A lone tryptophan sat in a loop of the binding site on the target, an archaeal transcriptional regulator of the PadR-like family. The site also offered a helical face rich in phenylalanine and bordered by charged side chains. A minibinder of 66 residues, folded into three helices, lay against it.

Target sequence: MVELLKCTNKKGKKLGLITIYIFHTLKKKPKSGYEILSEIRQKCGNEWSPSKGTIYPLLKQLEQEQLIRIKNVGPRSKNIFELSPKGRRLLLSMCKEKKELKERFSYFRNLFADILGQEKMDIFNLILEIKETSITKSKKGEVKRILQNCLSKLKKIE

Starting binder: MKSLSEKLKELKELMEFFGPEFTKELKKEKDKLFKNGEKSEEEGIKEVAELMFASFQFAEDILDAL

This is the structural model for those sequences.
């Protein structure tokens, strides 16, 4: 059961996983909508990620519900959002249910293994680890060269 | 082994867990994948699950950070 992430606003509308991410990333520091969207796309990849047409209306809704607020307005009327006190309390209440959510995620991970096969899941997990490691390195040119060489070798496999 | 019907039910539960923002985009990709009518239902399920797995890893990262 995943009801923990189905928290509702004043209108009874469920608040999804993207909302939780927005709260989490704004807890760290204020950000523009573009920065938030870019982070989500980087983590989800381009194949399947929320669009501008999904994210910007969600940000407006969260601001109207006073879960996030505009800290300032930058050049070209770019809103810089921050997490409100109300949003912080909601995020904290979700943290209290973290153990139950982790158990549910373990169940869903087994579902993916059953559907995709463990071997494909192992490859996906390795790719994610490569991505996260690559992003943390300062020598971007060397990282790119290594990844290009890896890709060239993979293309030769029949 | 779980039946195809059971796998579909569990994937639907997972889609609902992701919420309307992800469900909307996932439906668009599902429709594209089945557009030609050449894929079996099981093949379609596997391809949808591949797309969802990246988002599931993102959700796990969020949960770990809470």
């Amino acid at each position: 059961m995943v009801e923990l992430l189905k928290c509702t606003n004043k209108k009874g509308k469920k608040l999804g996983l993207i909302t939780i991410y927005i709260f989490h990333t704004l807890k760290k520091k204020p950000k523009s909508g573009y920065e938030i969207l870019s982070e989500i796309r980087q983590k989800c990849g381009n194949e399947w990620s929320p669009s501008k047409g999904t994210i910007y209306p969600l940000l407006k809704q969260l601001e109207q519900e006073q879960l996030i607020r505009i800290k300032n307005v930058g050049p070209r009327s770019k809103n810089i959002f921050e997490l409100s006190p109300k949003g912080r309390r909601l995020l904290l209440s979700m943290c209290k249910e973290k153990k139950e959510l982790k158990e549910r995620f373990s169940y869903f991970r087994n579902l993916f293994a059953d559907i995709l096969g463990q071997e494909k899941m192992d490859i996906f997990n390795l790719i994610l680890e490569i991505k996260e490691t690559s992003i943390t390195k300062s020598k971007k040119g060397e990282v790119k060269r290594i990844l290009q060489n890896c890709l060239s070798k993979l293309k030769k496999i029949e | 082994m779980k039946s195809l019907s059971e796998k579909l039910k569990e994937l639907k539960e997972l889609m609902e867990f992701f919420g309307p923002e992800f469900t909307k985009e996932l439906k668009k990709e599902k429709d594209k994948l089945f557009k030609n009518g050449e894929k079996s239902e099981e093949e379609g399920i596997k391809e949808v699950a591949e797309l969802m797995f990246a988002s599931f890893q993102f959700a796990e990262d969020i949960l770990d950070a809470l």

Each trial edited the working design, meaning the best binder so far, and was compared with it. All structures and changes in binding were computed predictions, and none was checked by measurement.

The first trial made Lys46→Arg + Glu60→Leu in the binder's third helix. Lys46 had grazed target Ile115 and Leu116, while Glu60 had rested on target Phe105 and formed a salt bridge with Arg109. Applied to this binder, the pair was predicted to be detrimental to binding and was dropped. The variant could not be placed reliably on the target. Leucine cannot form a salt bridge, which may have mattered, but neither edit was tested alone.

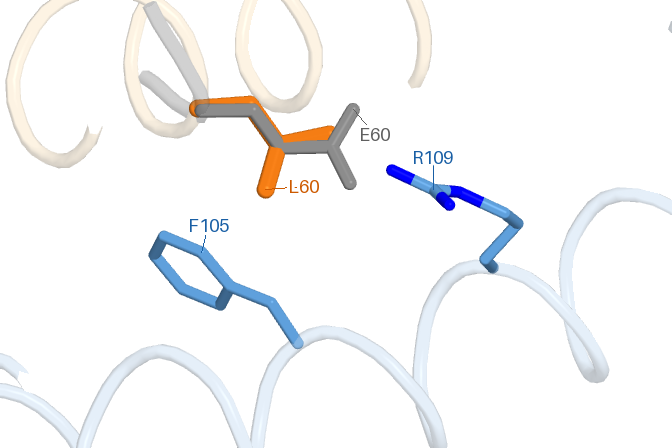
Glu60→Leu beside target Phe105 and Arg109, with the old side chain gray, the new one orange and target residues blue. Only one of the repeated predictions is pictured each time, with dashes for its possible hydrogen bonds; the text counts only contacts that most of the models share.

Leu63→Ile changed a residue near the end of the same helix that had touched target Lys98, Leu101, Lys102 and Phe105. The variant outperformed the working design in the predictions and replaced it. Ile63 kept only the hydrophobic partners, Leu101 and Phe105. Binder Gln57 gained a hydrogen bond to target Arg109, and binder Ile62 reached target Ile20, suggesting that the differently branched side chain let the helix settle better.

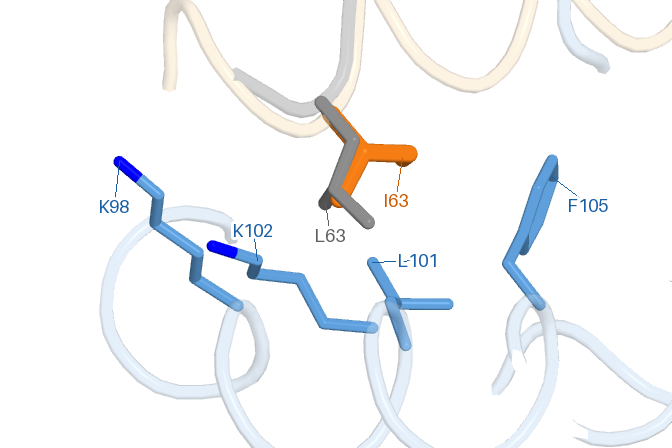
Leu63→Ile among target Lys98, Leu101, Lys102 and Phe105.

Leu11→Ala shortened a first-helix side chain that had lain against target Leu111 and Ile115. Predicted binding was far looser than that of the working design, so leucine stayed. No dependable model of the complex emerged. Alanine was probably too short to cover this hydrophobic patch.

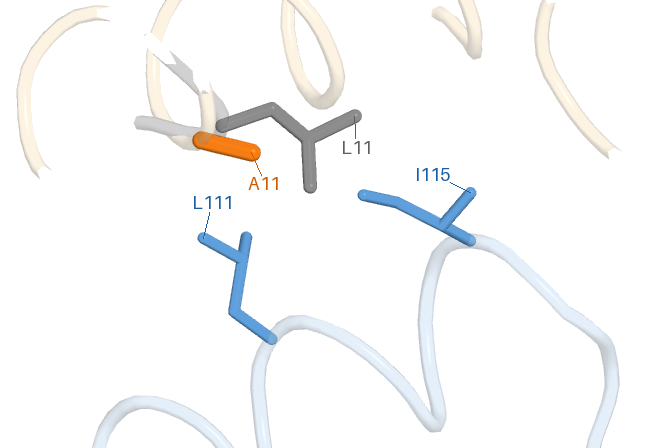
Leu11→Ala opposite target Leu111 and Ile115.

Glu50→Ala removed a third-helix charge that had paired with target Lys120, on a side chain that also touched Phe124. With alanine in place, the binder appeared in the predictions to match the working design, which was retained. Ala50 still met Phe124, and binder Phe53 gained contact with target Arg109 and Leu116. The salt bridge seemed dispensable, or its loss was offset by the new packing.

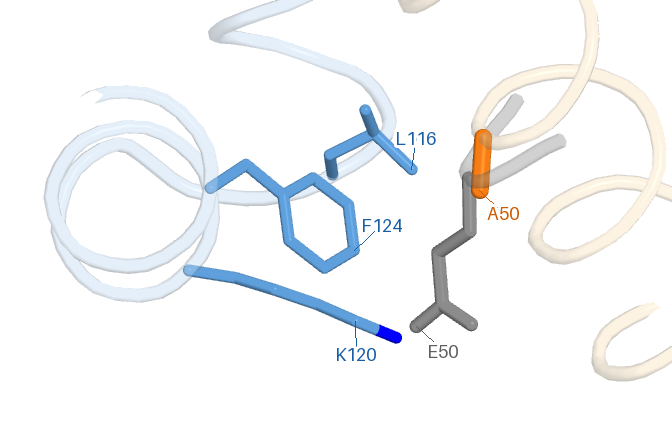
Glu50→Ala near target Leu116, Lys120 and Phe124.

Phe56→Met replaced a third-helix ring nestled among target Phe105, Phe108, Arg109 and Phe112. The edit was predicted to harm binding and was set aside. Met56 lost Phe108 while keeping the other partners. Although hydrophobic, a flexible methionine probably filled this aromatic cluster less well than a flat ring.

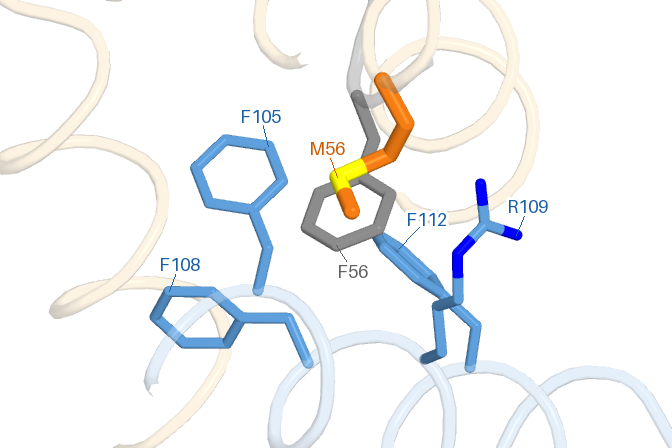
Phe56→Met among target Phe105, Phe108, Arg109 and Phe112.

Leu51→Arg + Phe53→Leu also altered the third helix. Leu51 had touched target Glu47 and Trp48, the loop tryptophan, and Phe53 had met target Phe112, Met121, Phe124 and Asn125. This set ranked above the working design in the computation, and both edits were carried forward. Arg51 stayed on Trp48, while Leu53 exchanged Asn125 for Leu116, leaving it with wholly hydrophobic partners. Either that fit or a positive charge near Glu47 could have helped, and the trial did not separate them.

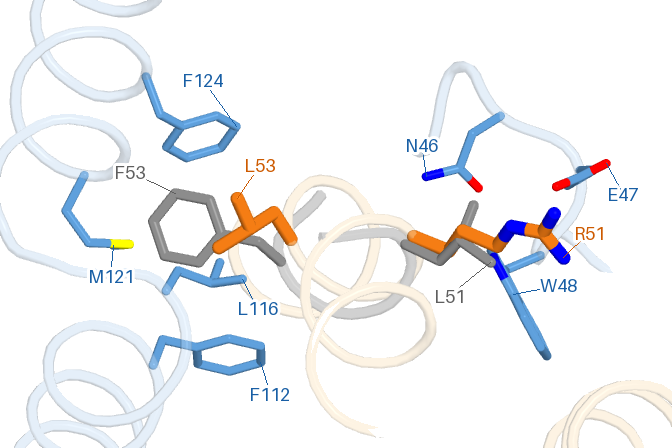
Leu51→Arg + Phe53→Leu with target Glu47, Trp48, Phe112, Leu116, Met121 and Phe124.

Phe17→Glu changed the end of the first helix, where the ring had contacted target Leu4, Leu5 and Phe105 and the backbone had hydrogen-bonded to that of target Leu17. The variant was computed as likely looser than the working design and was discarded. Glu17 lay along target Val2, Glu3 and Leu4, bonding to the Leu4 backbone. That bond apparently did not repay the loss of the Phe105 contact and the original hydrogen bond.

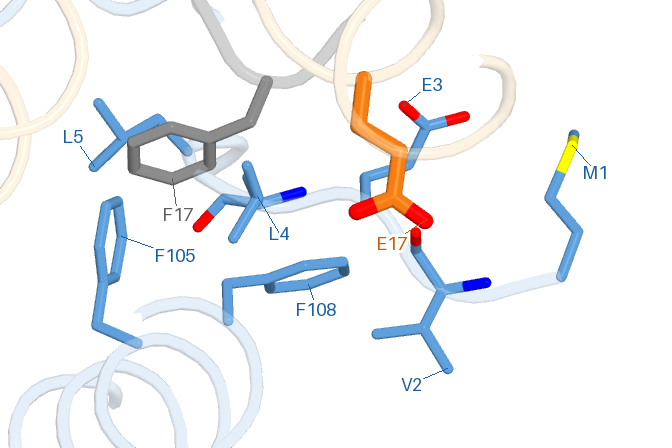
Phe17→Glu with target Val2, Glu3, Leu4, Leu5 and Phe105.

Leu14→Glu + Phe56→Tyr edited the first and third helices together. Leu14 had touched target Phe108 and Phe112, which Phe56 also contacted along with Phe105 and Arg109. With both edits in place, the modelled binder fell far short of the working design. Glu14 formed a salt bridge with target Arg104 and Tyr56 a hydrogen bond with Arg109, but both lost Phe112. The polar gains were probably a poor trade for hydrophobic packing.

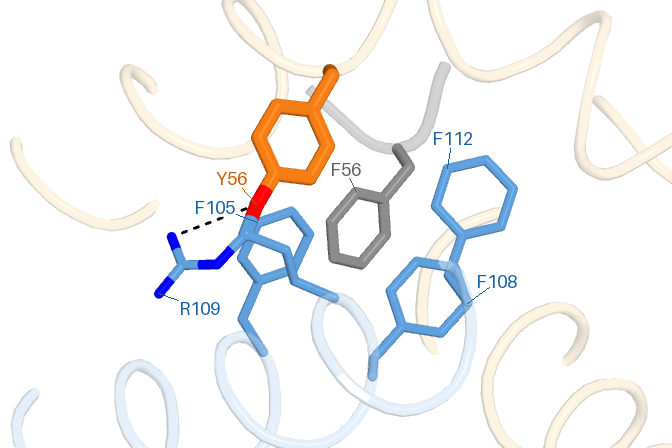
Phe56→Tyr with target Phe105, Phe108, Arg109 and Phe112.

Phe56→Ser took the ring away from the same target group of Phe105, Phe108, Arg109 and Phe112. It was predicted to weaken binding, and phenylalanine remained. Ser56 made only glancing contact with Phe105, and binder Leu53 lost target Leu116. A small polar side chain presumably left the aromatic surface uncovered.

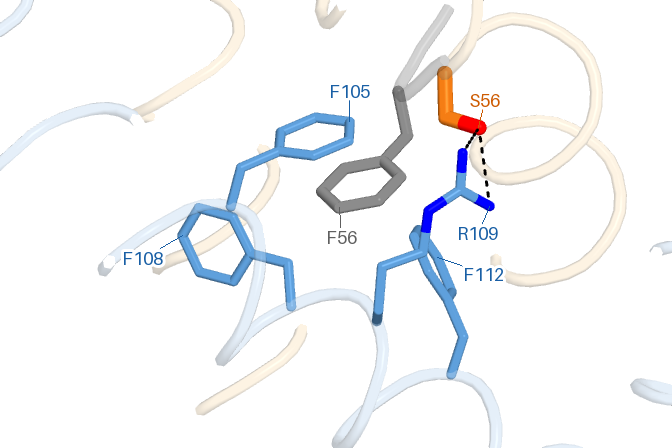
Phe56→Ser facing target Phe105, Phe108, Arg109 and Phe112.

Glu50→Pro + Glu60→Asp changed two third-helix glutamates. Glu50 had touched target Leu116 and paired with Lys120, while Glu60 had touched target Phe105 and paired with Arg109. The set underperformed the working design by a large predicted margin. Asp60 kept both partners, whereas Pro50 lost its own and merely brushed target Glu47. Since alanine had been tolerated at position 50, distortion of the helix by proline was a plausible cause, though a cost from Asp60 could not be excluded.

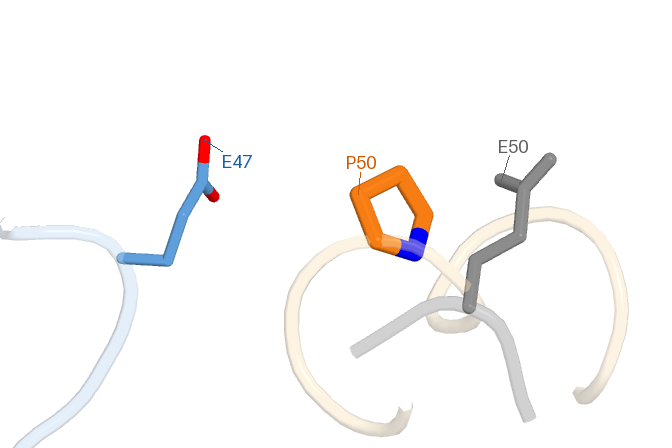
Glu50→Pro near target Glu47, with the old binder laid onto the new pose.

Lys2→Arg + Leu11→Tyr altered the binder's opening loop and first helix. Lys2 had hydrogen-bonded to target Tyr107, and Leu11 by now only skimmed target Leu111 and Ile115. Binding was expected to be much looser than for the working design, and the variant found no convincing position on the target. Taken with the earlier alanine result, this suggested that position 11 needed a medium-sized hydrophobic residue, although Arg2 may have contributed.

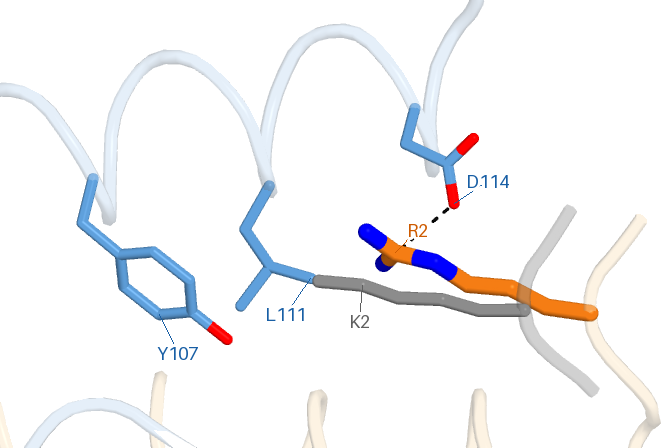
Lys2→Arg near target Tyr107, Leu111 and Asp114.

Phe17→Glu + Phe56→Tyr replaced two rings that shared target Phe105. Phe17 had also lain on target Leu4 and Leu5, and Phe56 on target Phe108, Arg109 and Phe112. Carrying both edits, the binder appeared far weaker than the working design in the predictions. Its placement was too uncertain to read contacts from, but adding polar groups at both positions likely suited this hydrophobic surface poorly.

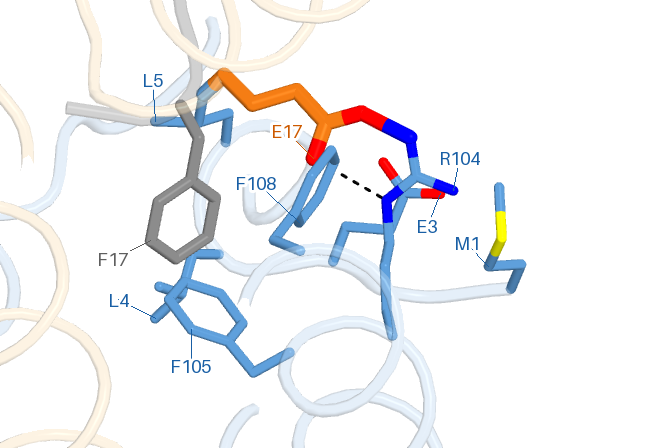
Phe17→Glu beside target Leu4, Leu5, Arg104, Phe105 and Phe108.

Phe22→Val shrank a second-helix residue that had spanned target Ile18, Trp48, Ser49 and Pro50. The edit was predicted to be roughly neutral and was not adopted. Val22 retained only Ile18, while binder Arg51 gained a backbone hydrogen bond with target Trp48. The ring's loop contacts may have been worth little, or the new bond may have compensated.

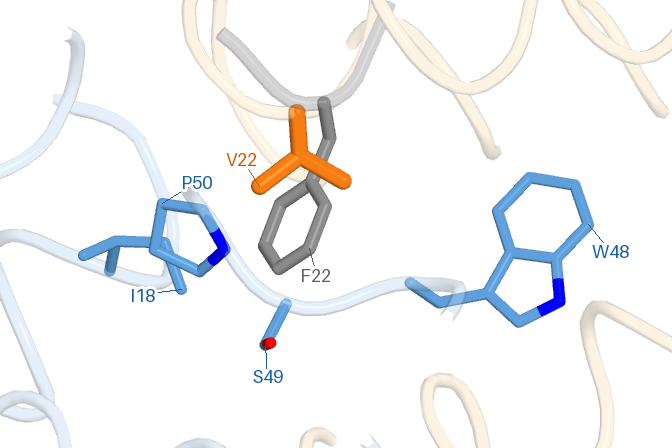
Phe22→Val with target Ile18, Trp48, Ser49 and Pro50.

Glu16→Thr + Phe17→Pro returned to the end of the first helix. Glu16 had grazed target Met1 and Val2, and Phe17 had held target Leu4, Leu5, Phe105 and the Leu17 backbone. The pair's computed standing was far below that of the working design. The binder shifted on the target, leaving Thr16 without a steady partner and Pro17 only faintly touching target Lys6, Thr8 and Arg104. Proline lacks both an aromatic ring and a backbone amide hydrogen, which could explain the shift, but its effect was not isolated.

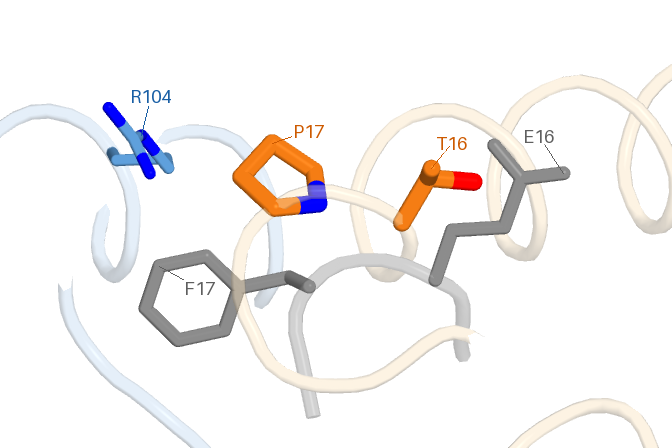
Glu16→Thr + Phe17→Pro near target Arg104, with the old binder laid onto the new pose.

Ala65→Met lengthened a residue at the end of the third helix that had scarcely reached target His24. The variant was computed as likely tighter and became the working design. Met65 lay against target Tyr21 and His24, and farther away binder Leu11 gained target Phe112. The long, pliable side chain probably covered ring surfaces beyond alanine's reach.

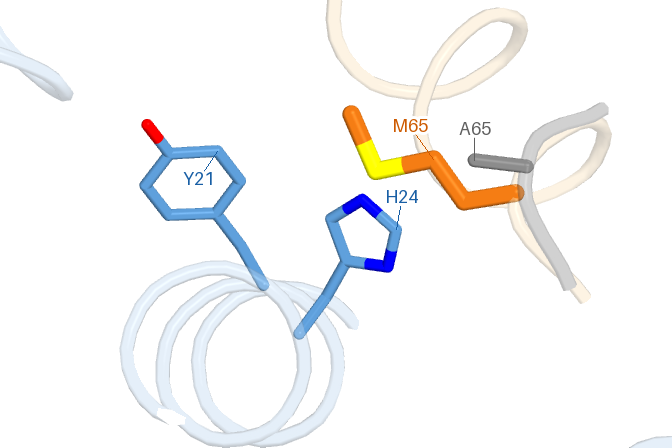
Ala65→Met beside target Tyr21 and His24.

Phe18→Thr + Gly19→Thr edited the loop between the first two helices. Phe18 had held target Ile18 through packing and a hydrogen bond between their backbones, while Gly19 had lightly touched target Gly16. With the threonines in place, the modelled binder underperformed the working design. Thr18 made no lasting contact, Thr19 only brushed target Ile18 and Pro50, and binder Phe17 and Phe22 lost packing too. Removing the ring or crowding the turn with branched residues may have unsettled the loop.

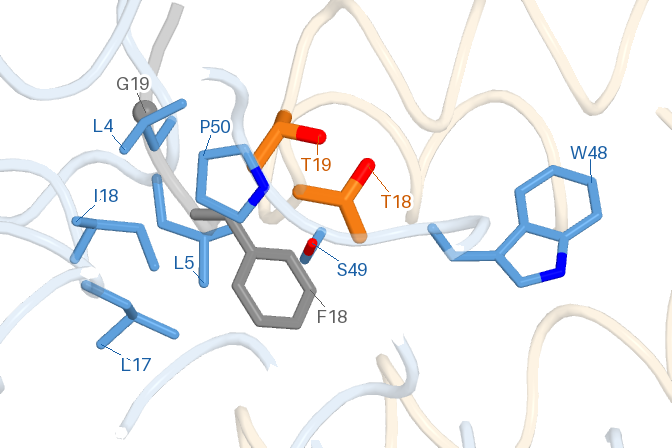
Phe18→Thr + Gly19→Thr with target Leu17, Ile18, Trp48 and Pro50.

Phe56→Tyr was then tried alone, adding a hydroxyl to the ring among target Phe105, Phe108, Arg109 and Phe112. Applied to this binder, it was predicted to be detrimental. Tyr56 kept all those partners and added hydrogen bonds to the backbone of Phe105 and Arg109, while binder Gln57 lost target Phe124. The contacts did not readily explain the result, though burying the hydroxyl may have cost more than its bonds returned.

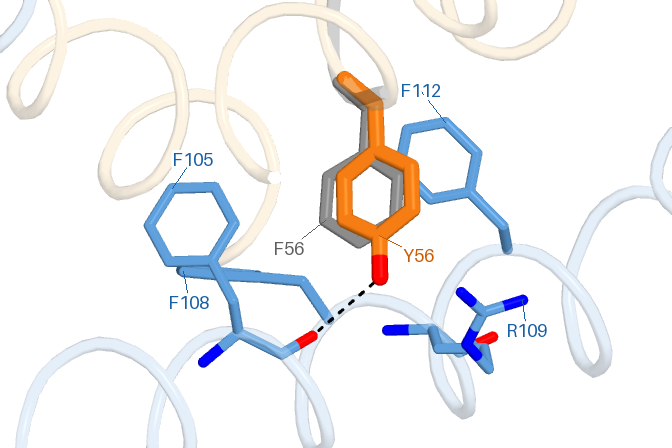
Phe56→Tyr among target Phe105, Phe108, Arg109 and Phe112.

Gly19→Glu put a side chain on the loop residue that had only grazed target Gly16. It outperformed the working design in the predictions and was kept. Glu19 lay against target Leu15, Gly16, Ile18 and Leu58, and hydrogen-bonded to the backbone of Gly16, Ile18 and Thr19 as well as the Thr19 side chain. A target helix began here, so the carboxylate probably capped it by accepting bonds from the free amide groups of its first turn. Binder Glu21 also gained a salt bridge with target Lys13.

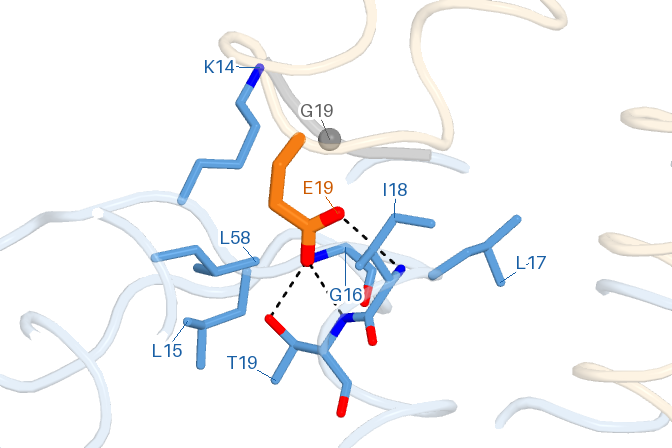
Gly19→Glu with target Leu15, Gly16, Ile18, Thr19 and Leu58.

Phe56→Tyr was repeated on this new background, where the ring still sat among target Phe105, Phe108, Arg109 and Phe112. Predicted binding was far looser than that of the working design, and the edit was rejected. Tyr56 made the same contacts as in its previous trial, but binder Lys2 lost its hydrogen bond to target Tyr107, and binder Lys7 lost target Leu111 and its salt bridge with Asp114. Accommodating the hydroxyl may have disturbed the seating of the first helix.

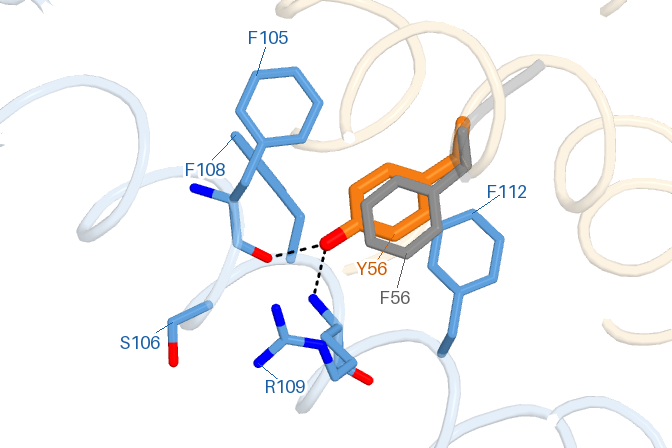
Phe56→Tyr with target Phe105, Ser106, Phe108, Arg109 and Phe112.

The best design overall carried Gly19→Glu + Leu51→Arg + Phe53→Leu + Leu63→Ile + Ala65→Met. It was predicted to bind far better than the starting binder, with a confidently modelled interface.

Final binder: MKSLSEKLKELKELMEFFEPEFTKELKKEKDKLFKNGEKSEEEGIKEVAERMLASFQFAEDIIDML

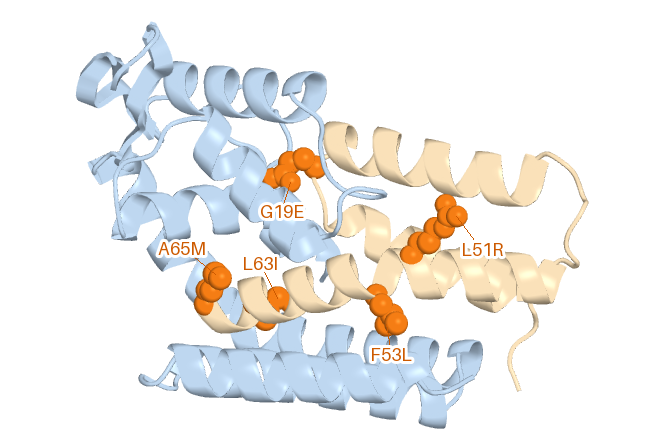
The whole final complex, with the target pale blue, the binder pale orange and side chains that differ from the start as orange spheres.

Against this target, the predictions favored a close hydrophobic cover for its Phe105, Phe108, Phe112 and Ile115. On the binder, that meant phenylalanine at 56, where methionine, serine and tyrosine all fared worse, together with phenylalanine at 17 and leucine at 11. Leucines at 14 and 53 fitted the same pattern, although the evidence came from paired edits. Toward the end of the third helix, the predictions preferred isoleucine at 63 against target Leu101 and Phe105, and methionine at 65 against target Tyr21 and His24.

Charged residues were favored where the target offered ready partners, most clearly binder Glu19 at the start of a target helix. Binder Arg51, which finished on target Trp48 and paired with Glu47, and binder Glu60, paired with target Arg109, were plausible but never isolated. Binder positions 50 and 22 tolerated alanine and valine, respectively. The changes to avoid, by these predictions, were shrinking Leu11, placing polar groups against the target's phenylalanines even when they added hydrogen bonds, and probably also introducing proline into the helices or removing the ring of binder Phe18.